Researcher: The target is an iron-only hydrogenase system regulator from an unclassified Anaerotignum, possibly just one domain of it, and the binder is a nanobody.

Target sequence: MSQAAIISVILKNPQESQSAFNAIVSEYHSTIQGRMGIPYKKGTIALISLIIVAQIDTINEFVGKVRNIENVVVNANIAEDNIN

Starting nanobody: QVQLQESGGGLVMTGGSLRLSCAVSGRIDDRLGVAWFRQAPGKEREFVSGMSWSSGTTYSADSVKDRFTISRDKTKNTVYLQMNSLKPEDTAVYYCAATLFASNPGSFHPFFIDYWGQGTQVTVSS

This is the structural model for those sequences.
């Protein structure tokens, strides 16, 4: 059963972490509906929002991989409705 | 899995023109964005111009916006950079770049580039 999630991501040191983060995004490309991001404080921080539609296990796997990156904050809000 | 291959670089005189091409292959969908960056010796890679694959919306750095034009040919899966009125300060390696999710000008910040080409040298001489 697929669910939708809004995922917020903060890269506190994007110079070091953006490659790893982008690689994970590319791995989950088929389930990600959109990514919006901006550099903040002249690029010392990156603020990112993602929308993912996938099985809950897949969403949790993505969030777990992102959370394992050093200096990253990630939060997920799961929508209550099923999405087909 | 997007692959990018640049071509069209070379030596050109000040005031001249050059057109760069970027062949895009692999998975291309409506959300793809393609951009040109450049890197002069001893400097950081900088954004030149980018565009949304589907909408054709373009964004250009202020330093080049009245001289350089980005375009694409969907039938050839190719993005172009037309460079006019070239100056010695335009000398750099030019890179084609792709972001999987082009949604706003921030999508073309290097932090959100997913794939890079190998680069093509442009040299502008006096």
């Amino acid at each position: 059963m697929s669910q939708a999630a809004i995922i917020s991501v903060i890269l506190k040191n994007p110079q070091e972490s953006q490659s790893a983060f982008n690689a994970i995004v590319s791995e989950y490309h088929s389930t990600i509906q959109g990514r919006m991001g901006i550099p903040y404080k002249k690029g010392t921080i990156a603020l990112i929002s993602l929308i993912i539609v996938a099985q809950i296990d897949t969403i949790n796997e993505f969030v777990g991989k992102v959370r394992n990156i050093e200096n990253v904050v990630v939060n997920a809000n799961i929508a209550e409705d099923n999405i087909n | 899995q997007v692959q990018l291959q640049e071509s069209g670089g070379g030596l050109v005189m000040t005031g001249g023109s050059l057109r760069l091409s970027c062949a895009v292959s692999g998975r291309i969908d409506d959300r793809l964005g393609v951009a040109w960056f450049r890197q002069a010796p001893g400097k950081e890679r900088e954004f030149v111009s980018g565009m949304s694959w589907s909408s054709g919306t373009t964004y250009s750095a202020d330093s080049v916006k009245d001289r350089f034009t980005i375009s694409r040919d969907k039938t050839k899966n190719t993005v172009y950079l037309q460079m006019n009125s070239l100056k010695p300060e335009d000398t750099a390696v030019y890179y084609c770049a792709a972001t999987l999710f082009a949604s706003n000008p921030g999508s073309f910040h290097p932090f959100f580039i997913d794939y890079w080409g190998q680069g093509t040298q442009v040299t502008v001489s006096s």

How does the starting design sit?

Modeller: The structures and binding effects here are all computed predictions, not measurements. Numbering runs sequentially along each chain, with no antibody scheme.

Most of the contact comes from the nanobody's CDR3 loop, which lies across a target strand, Gln33 to Pro39, and a helical face bearing Asn22, Val25, Ser26 and His29. Binder Phe101, Phe111 and Phe112 rest on this surface, while binder Asp114 forms a salt bridge with target Arg35. From CDR1, Arg27 and Arg31 reach the target around His29 and Gln33.

Researcher: What does the first trial, p.Gly106Gln, do?

Modeller: Gly106, in CDR3, only grazes target Gly37. The change is predicted to be helpful, and this design becomes the parent sequence for the next trial. Gln106 lies against target Ile38, and binder Phe111 gains contact with target Ala46. The added side chain probably reaches strand surface that glycine leaves uncovered.

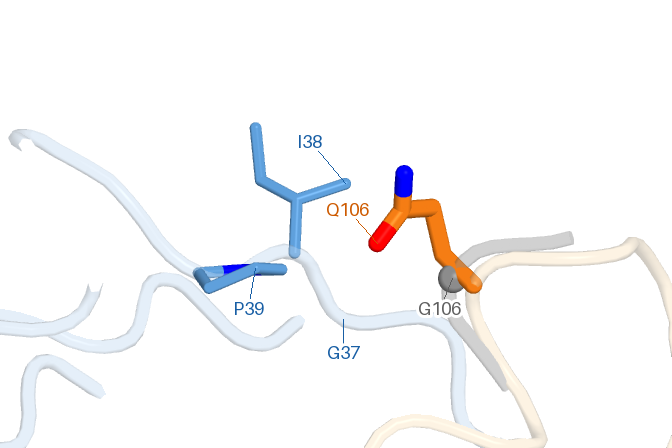
The p.Gly106Gln site, with the old residue in gray, the new side chain in orange and target Gly37, Ile38 and Pro39 in blue. Each close-up shows one of several predicted models, with close polar atoms joined by dashes; the discussion ignores those that don't recur across predictions.

Researcher: What about p.Ile113His?

Modeller: Ile113, also in CDR3, hydrogen-bonds through its backbone to target Asn22. The variant scores far below the parent sequence, so isoleucine stays. No reliable bound arrangement emerges, which leaves no contacts to explain the drop.

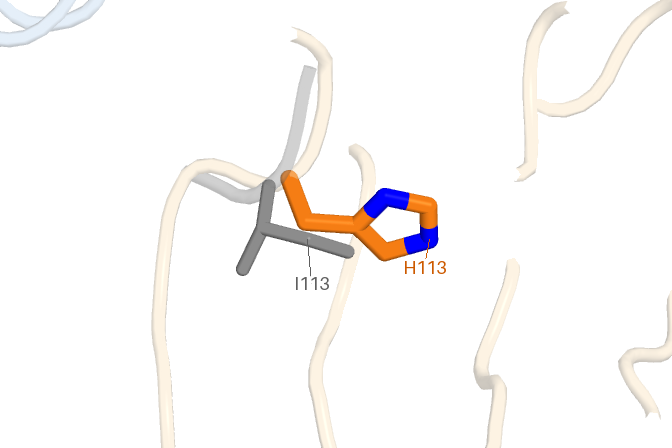
The p.Ile113His site, with no target residue near enough to draw.

Researcher: How does p.Phe111Tyr fare?

Modeller: The Phe111 ring touches target Pro14, Gln15, Pro39, Gly43 and Ala46, and its backbone hydrogen-bonds to target Asn22. Tyrosine scores above the parent sequence and is carried forward. It keeps those contacts except Ala46 and adds a hydrogen bond to the backbone of Gly43, in a target loop. The likely benefit is that the hydroxyl finds a polar partner while the ring keeps most of its packing.

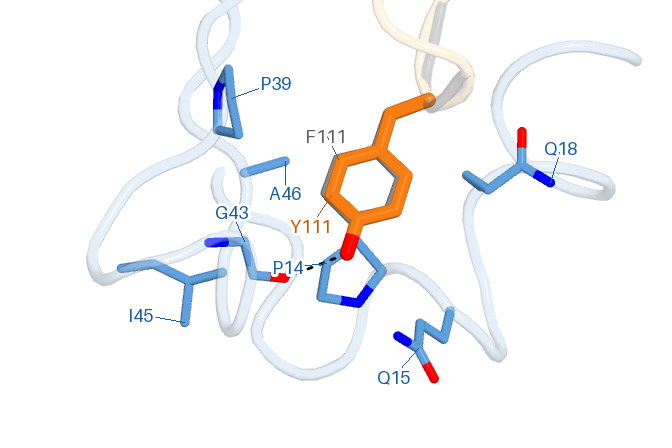
The change p.Phe111Tyr among target Pro14, Gln15, Gln18, Pro39, Gly43, Ile45 and Ala46.

Researcher: And p.Pro105Glu, which puts a charge into CDR3?

Modeller: Pro105 has no lasting contact with the target. The change is predicted to be harmless but brings no clear gain, and the parent sequence keeps proline. Glutamate finds no partner either, which may be why such different residues fare alike.

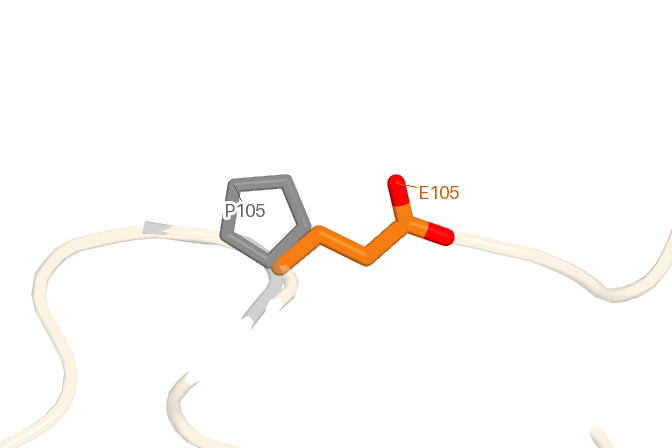
A view of p.Pro105Glu, with no target residue within drawing range.

Researcher: What happens with p.Ala102Leu?

Modeller: Ala102 is another CDR3 residue with no consistent target contact. Leucine is predicted to be helpful and joins the parent sequence. It makes no steady contact itself, but binder Ser103 recovers the hydrogen bond to the target Arg35 backbone seen in the starting design, and binder Gln106 now meets target Pro39. That suggests an indirect effect, perhaps the larger side chain settling the loop against the strand.

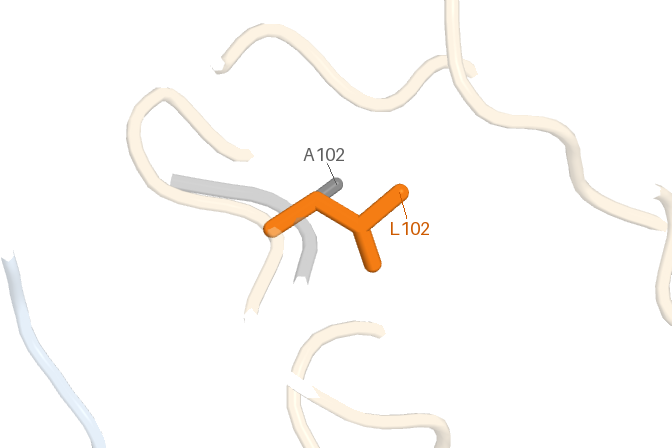
The p.Ala102Leu position, with no target residue close enough to show.

Researcher: What is the effect of p.Asp114Asn?

Modeller: Asp114 is the CDR3 residue paired with target Arg35. The variant scores below the parent sequence and is set aside. Asn114 hydrogen-bonds to target Ser26 and the backbone of target Asn22, but the salt bridge is gone, and binder Phe101 loses touch with target Gln33. Neutral hydrogen bonds apparently do not make up for a negative charge beside that arginine.

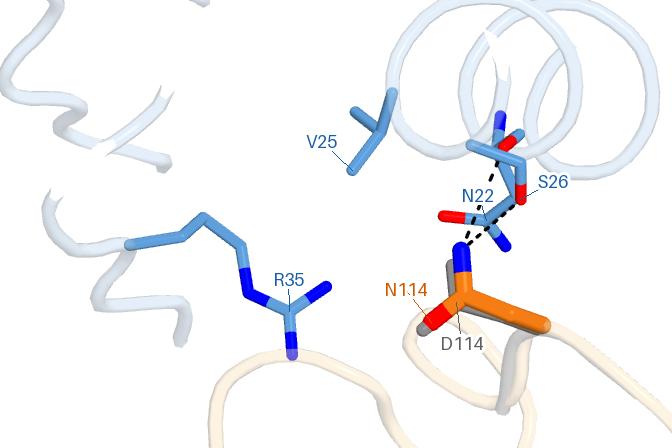
The change p.Asp114Asn with target Asn22, Val25, Ser26 and Arg35.

Researcher: Over in CDR1, how does p.Arg31Phe do?

Modeller: Arg31 hydrogen-bonds to the backbone of target Ile32 and Gln33, where a loop leads into the strand. Replacing it is predicted to be harmful, so arginine remains. Phe31 merely brushes Gln33. Its ring cannot donate hydrogen bonds to backbone carbonyls, which probably accounts for the loss.

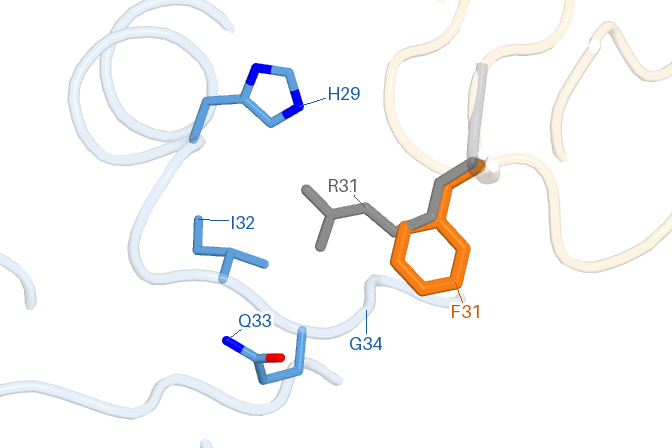
The change p.Arg31Phe beside target His29, Ile32, Gln33 and Gly34.

Researcher: And p.Asn104Ser?

Modeller: Asn104, in CDR3, makes only glancing contact with target Met36 and Gly37. Serine scores about level with the parent sequence and is not adopted. It has no persistent target contact, and binder Gln106 slips off target Pro39. These interactions seem to contribute little.

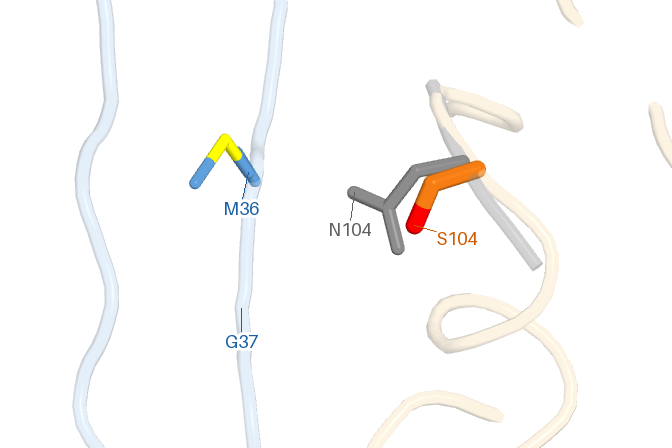
The p.Asn104Ser site next to target Met36 and Gly37.

Researcher: What comes of p.Phe112Asn?

Modeller: Phe112, in CDR3, sits against target Gly37, Ile38, Ala46 and Ile48, and its backbone hydrogen-bonds to target Arg35. The change is predicted to be very harmful and is dropped. The nanobody can no longer be placed on the target with confidence. A plausible reading is that a small polar amide cannot cover this hydrophobic patch of strand as the ring does.

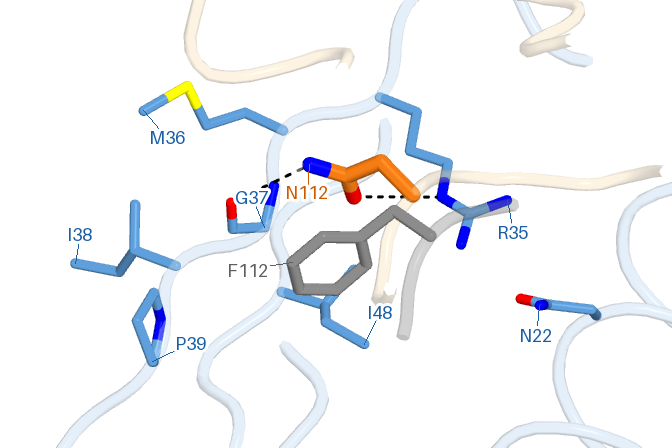
The change p.Phe112Asn with target Asn22, Arg35 through Pro39, and Ile48.

Researcher: What about p.Phe112Tyr at the same position?

Modeller: It starts from the same phenylalanine on the same nonpolar patch. This variant scores far below the parent sequence, and Phe112 stays. Tyr112 keeps the bond to target Arg35 and the packing on Gly37, Ile38 and Ile48, and adds hydrogen bonds to the target backbone at Ile38 and Leu47. However, it loses target Ala46, and binder Gln106 comes away from target Ile38.

The contacts alone do not explain so large a drop. Burying a hydroxyl means stripping away its water and making room for it, which may cost more here than the new bonds return. Both replacements fit a site that prefers a wholly nonpolar side chain.

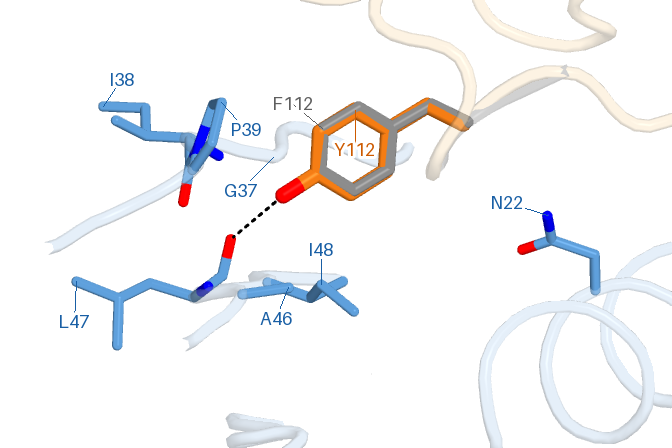
The change p.Phe112Tyr among target Asn22, Gly37, Ile38, Pro39, Ala46, Leu47 and Ile48.

Researcher: How does the reversal p.Tyr111Phe compare?

Modeller: Tyr111 now lies against target Pro14, Gln15, Gln18, Pro39 and Gly43, with hydrogen bonds to Asn22 and Gly43. Going back scores below the parent sequence, so tyrosine is retained. Phe111 holds most of those contacts but lacks Gln18 and the bond to the Gly43 backbone. This supports the idea that the hydroxyl is useful at this position.

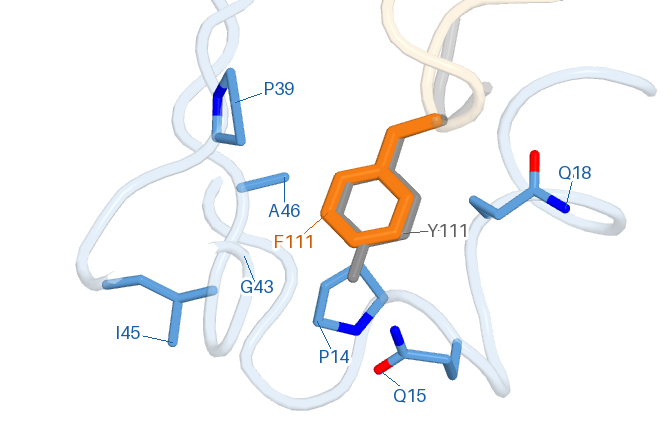
The change p.Tyr111Phe with target Pro14, Gln15, Gln18, Pro39, Gly43, Ile45 and Ala46.

Researcher: What does p.Ile113Met do?

Modeller: Ile113 meets the target only through its backbone bond to Asn22. Methionine is predicted to be harmful and is not kept. That bond survives, so the contacts offer no explanation. Since histidine also fares poorly, the beta-branched isoleucine may support the shape of CDR3 from within the nanobody.

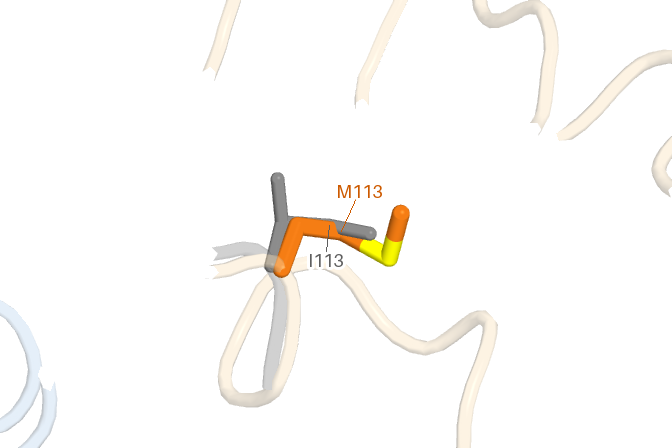
A view of p.Ile113Met, with no target residue near enough to appear.

Researcher: And p.Arg31Ile?

Modeller: The parent sequence still has Arg31 bonded to the target backbone at Ile32 and Gln33. Isoleucine scores far below it and is discarded. Ile31 has no stable hold on the target. Binder Arg27 and Asp29 lose their contacts with target His29, which binder Asp30 touches instead, and binder Phe101 loses target Gln33. A short nonpolar side chain seems to remove an anchor and let CDR1 shift.

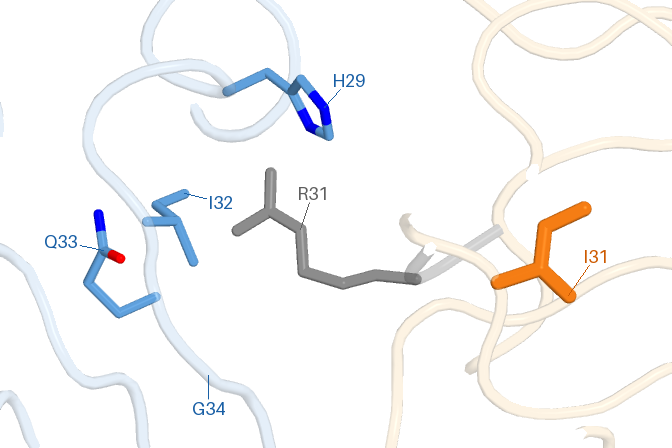
The p.Arg31Ile site with target His29, Ile32, Gln33 and Gly34.

Researcher: How does p.Phe101Met turn out?

Modeller: Phe101, in CDR3, spans the target's helix and strand, touching Val25, His29 and Ile32 through Arg35. The change is predicted to be strongly harmful, so the parent sequence stands. Met101 reaches the same residues except Gln33, and binder Asn104 gains packing against target Met36. That modest difference hardly explains the size of the loss. A flexible chain may simply fill the space less well than a flat, rigid ring.

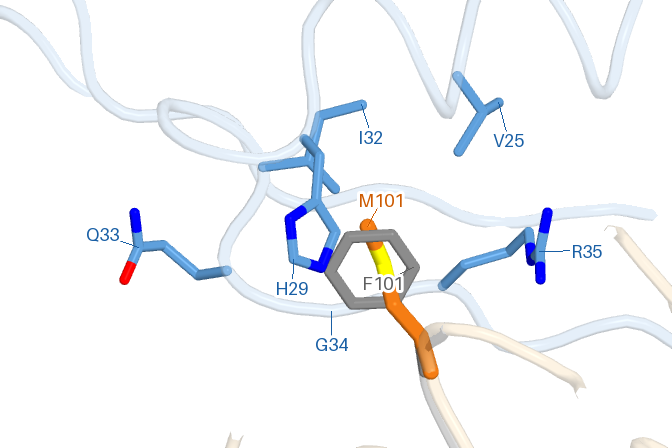
The change p.Phe101Met against target Val25, His29 and Ile32 through Arg35.

Researcher: What happens with p.Arg31Tyr?

Modeller: This again replaces the arginine that bonds to the backbone of target Ile32 and Gln33. The design scores far below the parent sequence, and arginine is kept. Tyr31 only skims Gln33. Its hydroxyl can donate a hydrogen bond but makes none to the target, suggesting that arginine's flexible reach and charged tip matter. The contacts do not show why tyrosine fares worse than phenylalanine.

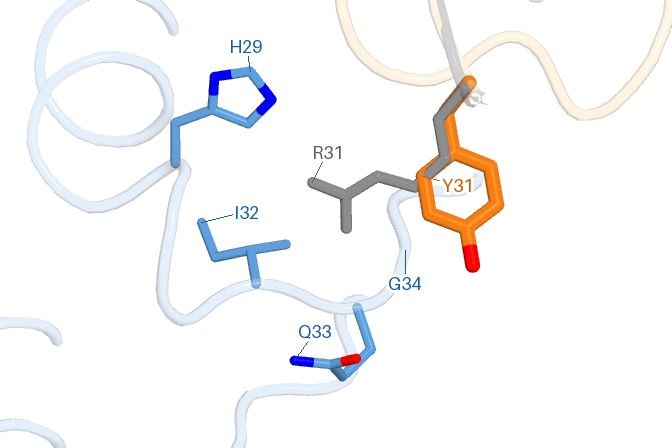
The change p.Arg31Tyr near target His29, Ile32, Gln33 and Gly34.

Researcher: What about p.His109Asn?

Modeller: His109, in CDR3, rests on target Pro39. Asparagine is predicted to be very harmful and is not carried forward. The modelled complex is too uncertain to read new contacts from. Aromatic rings often stack well on proline, so losing the ring is a possible cause.

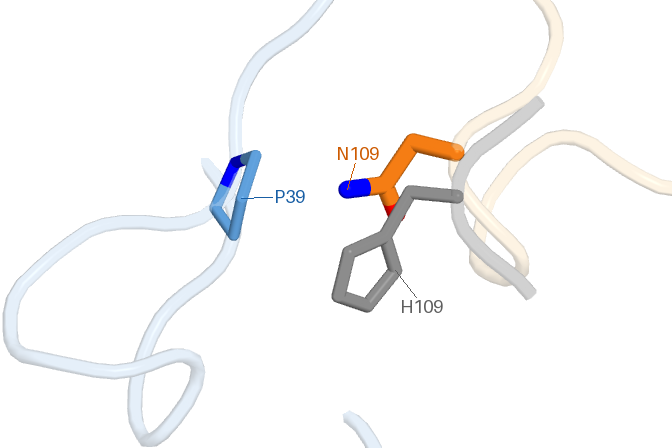
The p.His109Asn site beside target Pro39.

Researcher: Which design comes out best overall?

Modeller: The one carrying p.Ala102Leu, p.Gly106Gln and p.Phe111Tyr. It scores far above the starting design, and its interface is predicted with confidence.

Final nanobody: QVQLQESGGGLVMTGGSLRLSCAVSGRIDDRLGVAWFRQAPGKEREFVSGMSWSSGTTYSADSVKDRFTISRDKTKNTVYLQMNSLKPEDTAVYYCAATLFLSNPQSFHPYFIDYWGQGTQVTVSS

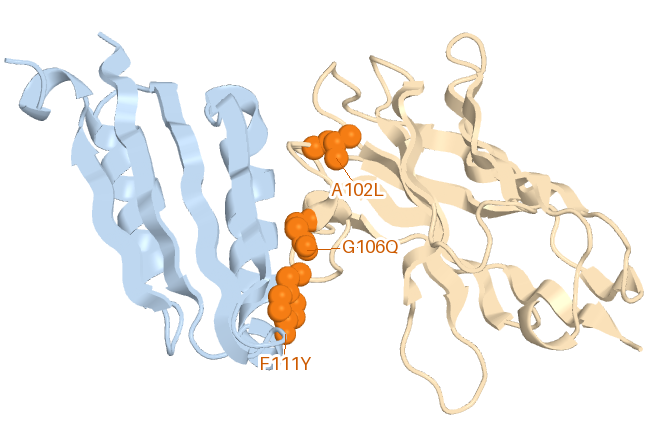
The whole final complex, with the target in pale blue, the binder in pale orange and the side chains that differ from the start as orange spheres.

Researcher: What does this target want from a binder?

Modeller: The predictions favor a CDR3 that lays rings along the target strand and its surroundings: Phe101 between helix and strand, His109 on target Pro39, and Phe112 on the nonpolar patch around target Ile38 and Ile48. They favor tyrosine at binder position 111, where a hydroxyl can reach the target Gly43 backbone. The preferred polar anchors are binder Arg31 for the target backbone at Ile32 and Gln33, and a negative charge at binder position 114 for target Arg35. Binder Gln106 adds packing, while Leu102 and Ile113 may help by shaping the loop. Binder positions 104 and 105 each tolerate the one replacement tried.

The predictions argue against trading the rings at 101, 109 or 112 for non-aromatic side chains, adding a hydroxyl at 112, neutralizing 114, putting histidine or methionine at 113, or placing a hydrophobic or aromatic residue at 31. An extra hydrogen bond appears to pay only where it leaves the existing packing and charge pairing largely intact.